# Editing a minibinder against a Bacteroidota carrier domain-containing protein

The target was a carrier domain-containing protein from Bacteroidota.

Target sequence: MENFLEQMAEIMEVDSVKKEDAIQSFEAWDSLATLSIIALADEEYGVSLVNQEIIDSNTIEGLYNLIQSKK

Starting minibinder: SLKEEALDFLDDLYILGFKGIRRGRDEDPDPLFEEVEAAAARYPNNPMVHEIVEEFKEVWRARGLTLRELRRYFKELFDRVRQ

Every structure and effect described here came from computational prediction rather than measurement.

## Round 1: Y14F+F18K+K75E

We begin with Y14F+F18K+K75E, for which predicted binding was far weaker than for the starting design. No reliable complex emerged, so the old contacts were our only clues. In the binder's first helix, Tyr14 had hydrogen-bonded to target Ser36, and Phe18 had rested against target Ile11, Ser36, Ala39 and Leu40. In its fourth helix, Lys75 had formed a salt bridge with target Asp30. Removing a hydroxyl, putting charge on a greasy patch and facing an acid with an acid could each have hurt.

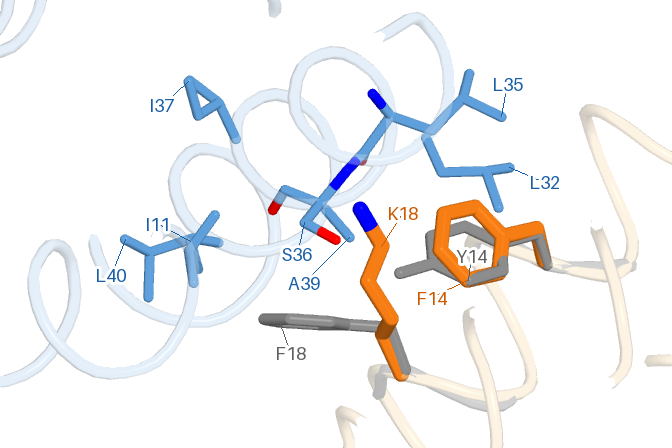
F18K and Y14F are overlaid on the earlier pose near target Ile11, Leu32, Ser36 and Leu40, with old side chains gray, new ones orange and target residues blue. Throughout, dashed lines are the polar contacts of just the one model drawn; some don't hold up in repeat predictions, and the text doesn't count them.

## Round 2: D26R+L67R+E76S

D26R+L67R+E76S was predicted to be neutral, leaving the starting design as the current lead. Binder Leu67, in the fourth helix, had touched target Glu10 and Ile11, whereas arginine made a salt bridge to Glu10, perhaps an even trade. Binder positions 26 and 76 had no lasting contact before or after.

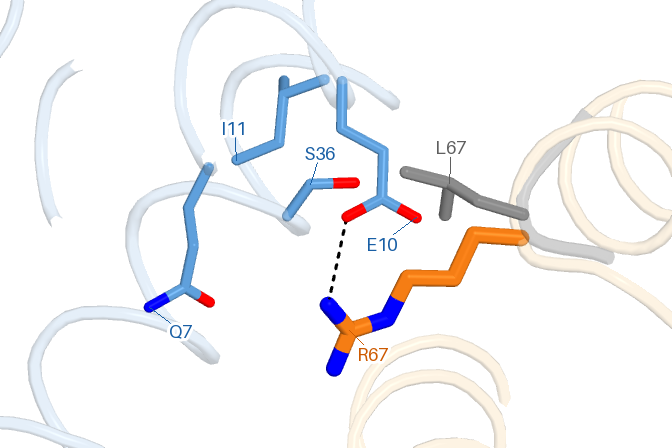
L67R is shown with target Gln7, Glu10 and Ile11.

## Round 3: R22L+L67R+R71K

R22L+L67R+R71K was expected to enhance affinity, and it became the current lead. In the binder's first helix, Leu22 gave up arginine's salt bridge to target Glu44 and lay against target Leu40 and Glu43. Binder Arg67 hydrogen-bonded to target Gln7 and touched Glu10.

Further along the fourth helix, binder Lys71 kept arginine's salt bridges to target Glu13 and Asp30 and its hydrogen bond to the Ala28 backbone, losing the one to Ile11. A smaller cation apparently sufficed for these acidic loops, though the gain belonged to the three edits together.

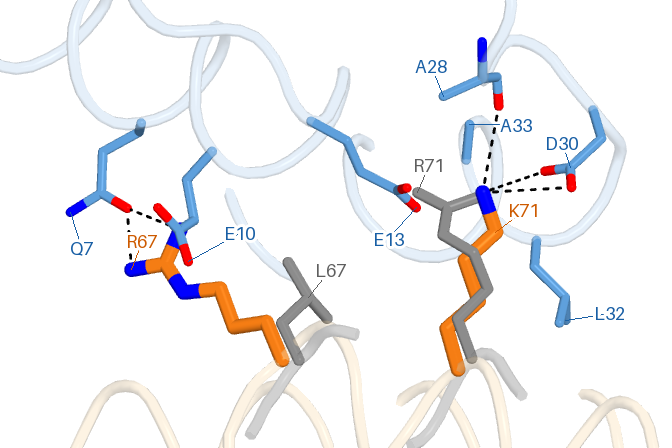
R71K and L67R appear among target Gln7, Glu10, Glu13, Ala28 and Asp30.

## Round 4: Y14D+L22I+R23M

The calculation strongly disfavored Y14D+L22I+R23M and could not place the binder with confidence. Binder Tyr14 had covered target Leu32 and Leu35, a nonpolar surface that a short, charged aspartate would probably suit poorly. Methionine could not preserve binder Arg23's salt bridge to target Glu43, and the part played by Ile22 remained unknown.

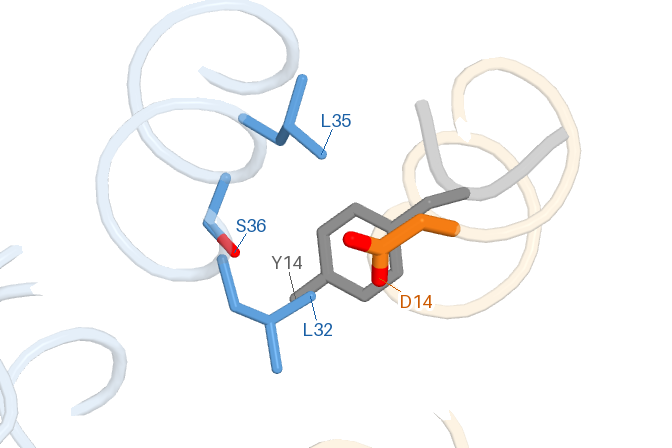
Y14D is drawn beside target Leu32, Leu35 and Ser36.

## Round 5: Y14W+R67A+K71R

With Y14W+R67A+K71R, predicted binding was weaker than for the current lead. Binder Trp14 still reached target Leu32, Leu35 and Ser36, adding a hydrogen bond to the Leu32 backbone. Binder Arg71 held the salt bridges and regained the bond to target Ile11, but left Leu32, while binder Ala67 lost the bond to target Gln7. With gains and losses mixed, the contacts offered no single explanation.

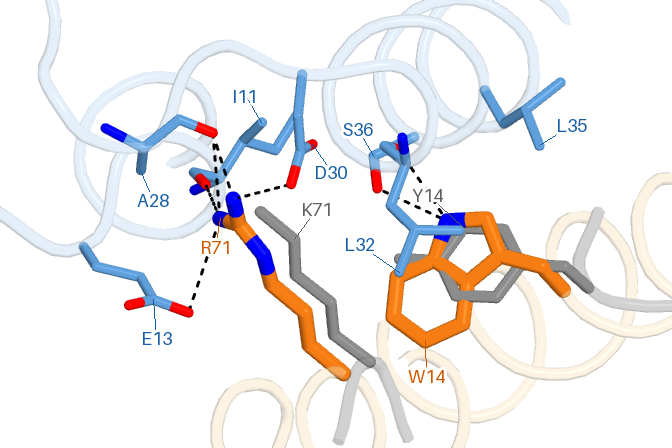
K71R and Y14W are seen with target Glu13, Asp30, Leu32, Leu35 and Ser36.

## Round 6: F18L+R23Q

F18L+R23Q was predicted to be deleterious. Binder Leu18 fell short of target Ile11, and neighboring binder Leu22 lost touch with target Leu40. Binder Gln23 replaced the salt bridge to target Glu43 with a hydrogen bond. Looser packing or the missing charge may have outweighed a new salt bridge between binder Arg68 and target Glu10.

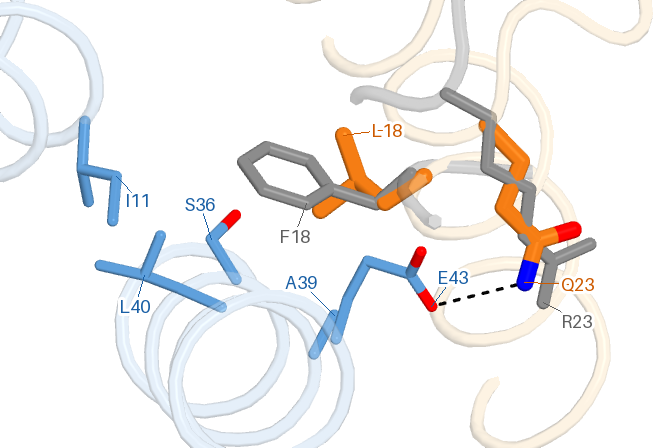
F18L and R23Q are shown near target Ile11, Ser36, Ala39 and Glu43.

## Round 7: L22K+R67T

L22K+R67T left predicted binding about the same and was not kept. Binder Lys22 left target Leu40 and Glu43 for a hydrogen bond to Gln7 and a salt bridge to Glu10. Binder Thr67 let go of target Gln7 and hydrogen-bonded to Glu10, and binder Phe18 regained target Leu40. The side chains seemed to have covered for one another.

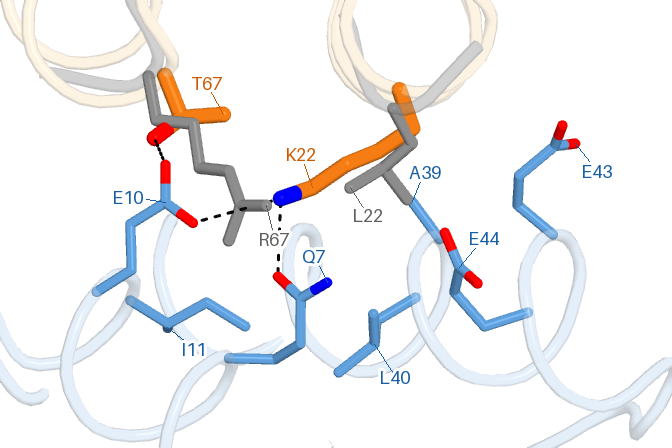
L22K and R67T appear with target Gln7, Glu10, Leu40 and Glu43.

## Round 8: D11E+K71E+F74A

Next came D11E+K71E+F74A, which was expected to reduce affinity. Binder Glu71 lost the salt bridges to target Glu13 and Asp30 and brought its own negative charge close to Glu13, making it the likeliest cause. Binder Glu11 touched target Leu35 just as aspartate had, and Ala74 removed a binder ring that had only grazed target Leu32.

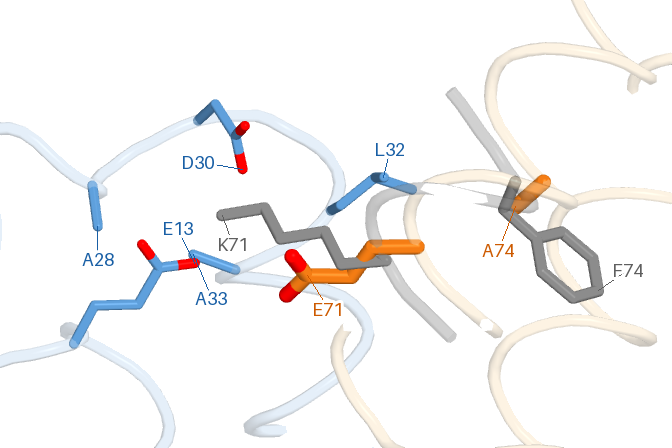
K71E and F74A are drawn with target Glu13, Asp30 and Leu32.

## Round 9: F18V+K19F+L22Q

For F18V+K19F+L22Q, predicted binding was much weaker. Binder Val18 touched only target Ala39. Binder Phe19 stayed against target Ala39, Asp42 and Glu43, but without lysine's salt bridge to Asp42. Binder Gln22 exchanged contact with target Leu40 for a hydrogen bond to Glu44. Covering acids with an uncharged ring may have been costly, particularly as binder Ile15 and Arg23 also lost packing.

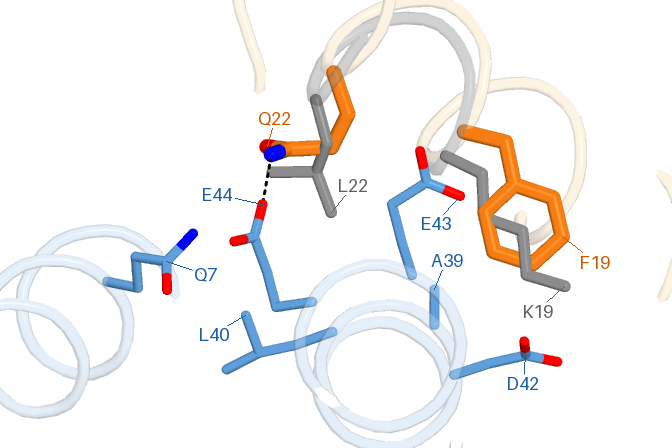
K19F and L22Q are seen beside target Ala39, Leu40, Asp42, Glu43 and Glu44.

## Round 10: Y14I+I15W+R68K

Y14I+I15W+R68K was predicted to be highly deleterious. Binder Ile14 kept target Leu32 and Leu35 but could not hydrogen-bond to Ser36. Where binder Ile15 had fitted against target Leu35 and Ala39, tryptophan reached Ile38, Ala39 and Asp42. Its bulk may have displaced the first helix, since binder Asp11, Phe18 and Leu22 all changed contacts. Binder Lys68 also lost arginine's contact with target Glu13.

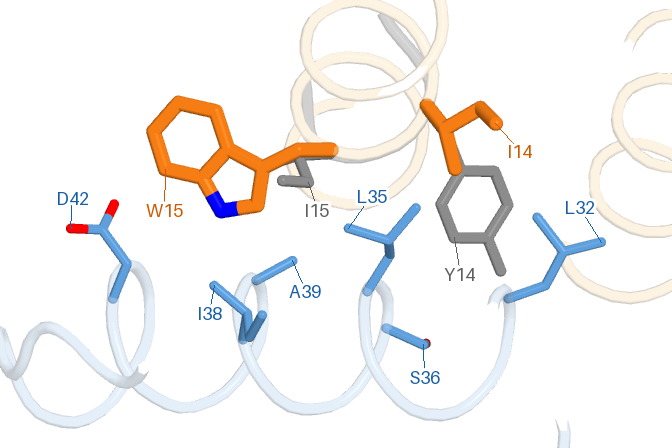
I15W and Y14I are shown with target Leu32, Leu35, Ser36, Ile38, Ala39 and Asp42.

## Round 11: F18V+P44G

F18V+P44G was favored by the calculation, and both edits joined the current lead. Binder Val18 kept target Ala39 while giving up Ile11 and Ser36, and binder position 44, in a loop, made no steady contact in either form. The contacts did not explain the gain. Valine had also appeared in round 9, which suggested that its companions there, or the absence of Gly44, lay behind that loss.

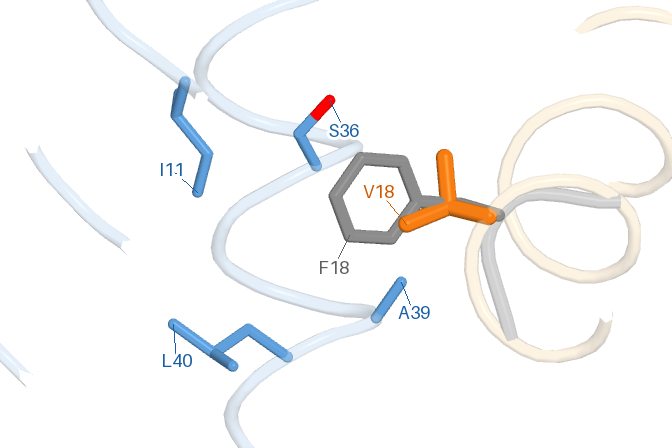
F18V is drawn near target Ile11, Ser36, Ala39 and Leu40.

## Round 12: L22K+F78Y

L22K+F78Y was expected to reduce affinity sharply relative to the new lead. Binder Lys22 left target Leu40, formed a salt bridge with Glu44 and hydrogen-bonded to Gln7, which binder Arg67 released. Binder Tyr78, in the fourth helix, touched target Leu32 as phenylalanine had. Lys22 had been tolerated in round 7, but there binder Phe18 had covered target Leu40. Beside the smaller Val18, leucine may have become harder to spare.

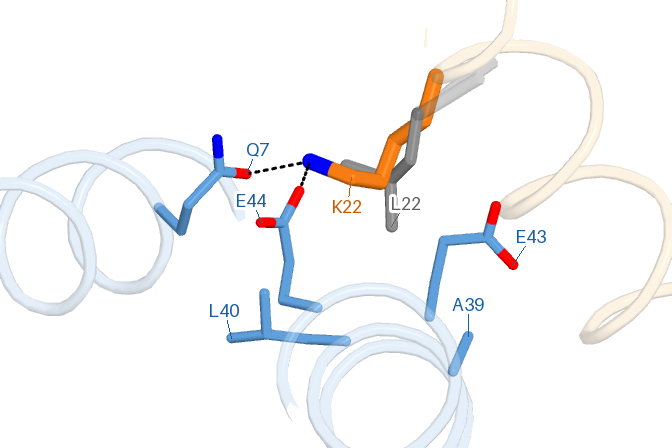
L22K appears among target Gln7, Leu40, Glu43 and Glu44.

## Round 13: D26K+L32F+F78Y

D26K+L32F+F78Y was predicted to be beneficial and became the current lead. Neither binder position 26, in a loop, nor the binder's own position 32, in its second helix, engaged the target before or after. Binder Tyr78 simply preserved the contact with target Leu32. Extra positive charge might have suited this acidic target, or internal packing might have improved, but the contacts gave no answer. The result did make Lys22 the likelier culprit in round 12.

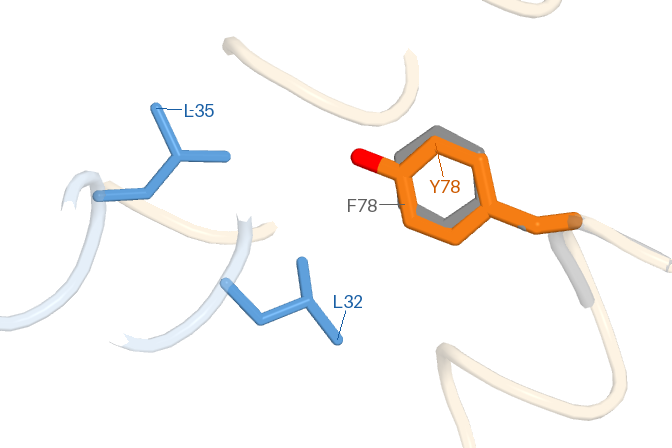
F78Y is shown beside target Leu32 and Leu35.

## Round 14: P29I+P31A+E58R

The calculation was indifferent to P29I+P31A+E58R, so the current lead stood. These positions, in the binder's second and third helices, had no persistent contact with the target in either version. Added positive charge was evidently no guarantee of a predicted gain.

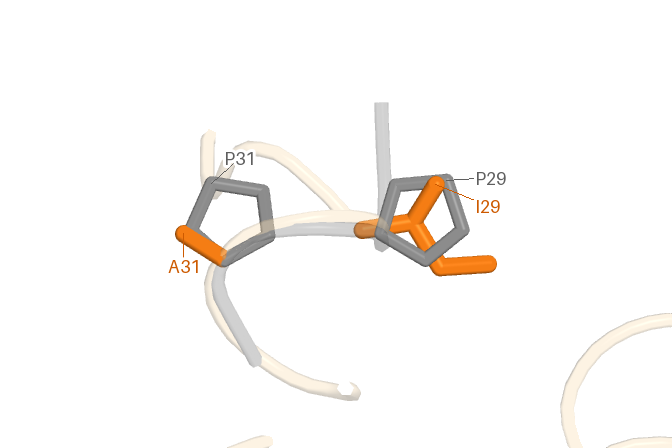
P29I and P31A are shown, with no target residue near enough to draw.

## Round 15: K71W+F74E+K75N

K71W+F74E+K75N was heavily disfavored by the calculation, which found no trustworthy binding arrangement. Binder Lys71 had paired with target Glu13 and Asp30, and binder Lys75 with Asp30. Removing both charges while adding an acid between them probably spoiled the fourth helix's match to the target's acidic loops.

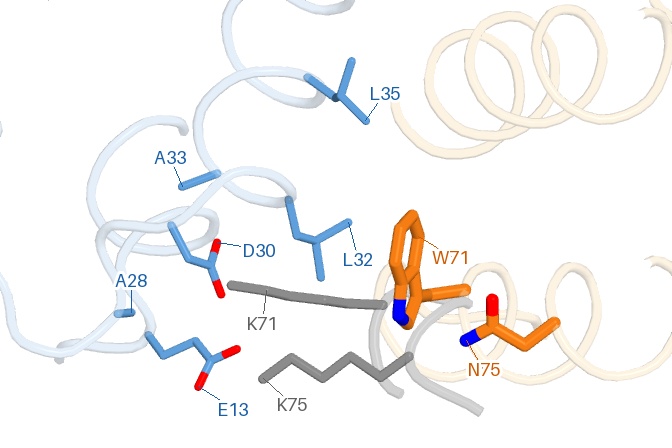
K71W and K75N are drawn with target Glu13, Ala28, Asp30 and Leu32.

## Round 16: V18A+R68M+K71M

With V18A+R68M+K71M, predicted binding was far weaker. Binder Met71 stayed against target Leu32 but lost the salt bridges to Glu13 and Asp30 and the bond to Ala28. Binder Met68 still touched target Glu13 but lacked arginine's salt bridge to Glu10, and binder Ala18 scarcely reached target Ala39. Length without charge seemed insufficient, although the thinner packing could have contributed.

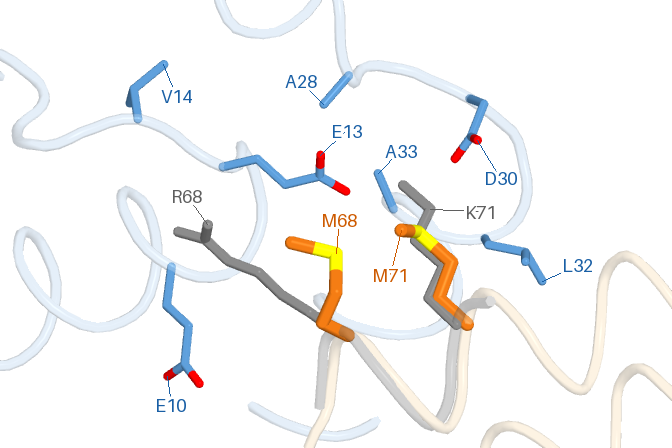
K71M and R68M appear near target Glu10, Glu13, Ala28, Asp30 and Leu32.

## The edits carried forward

The best design was the lead from round 13, combining R22L+L67R+R71K, F18V+P44G and D26K+L32F+F78Y. Its interface was confidently modelled, and its predicted binding was far stronger than at the start.

Final minibinder: SLKEEALDFLDDLYILGVKGILRGRKEDPDPFFEEVEAAAARYGNNPMVHEIVEEFKEVWRARGLTRRELKRYFKELYDRVRQ

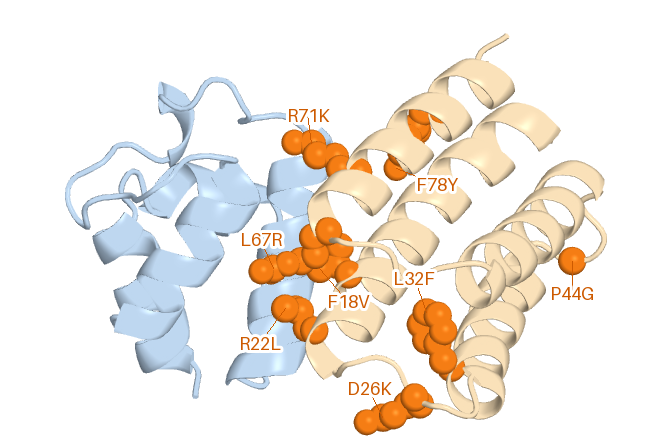
The whole final complex is shown with the target pale blue, the binder pale orange and side chains that differ from the start as orange spheres.

## What this target wanted from a binder

So what did the predictions favor? Because edits always came in groups, each preference was an inference, but the pattern was a largely nonpolar center bordered by positive charge. Binder Tyr14 covered target Leu32 and Leu35 while hydrogen-bonding to Ser36. Aliphatic side chains at binder Ile15, Val18 and Leu22 followed target Leu35, Ala39 and Leu40, and an aromatic ring at binder position 78 met target Leu32.

On one border, binder Lys19 and Arg23 paired with target Asp42 and Glu43. On the other, binder Arg68, Lys71 and Lys75 engaged target Glu10, Glu13 and Asp30, while binder Arg67 hydrogen-bonded to target Gln7.

The predictions argued against neutralizing or reversing those salt-bridging charges, with position 71 the most often tested. They also disfavored combinations that replaced binder Tyr14, put tryptophan at 15, placed lysine or alanine at 18, or introduced lysine at 22 beside Val18.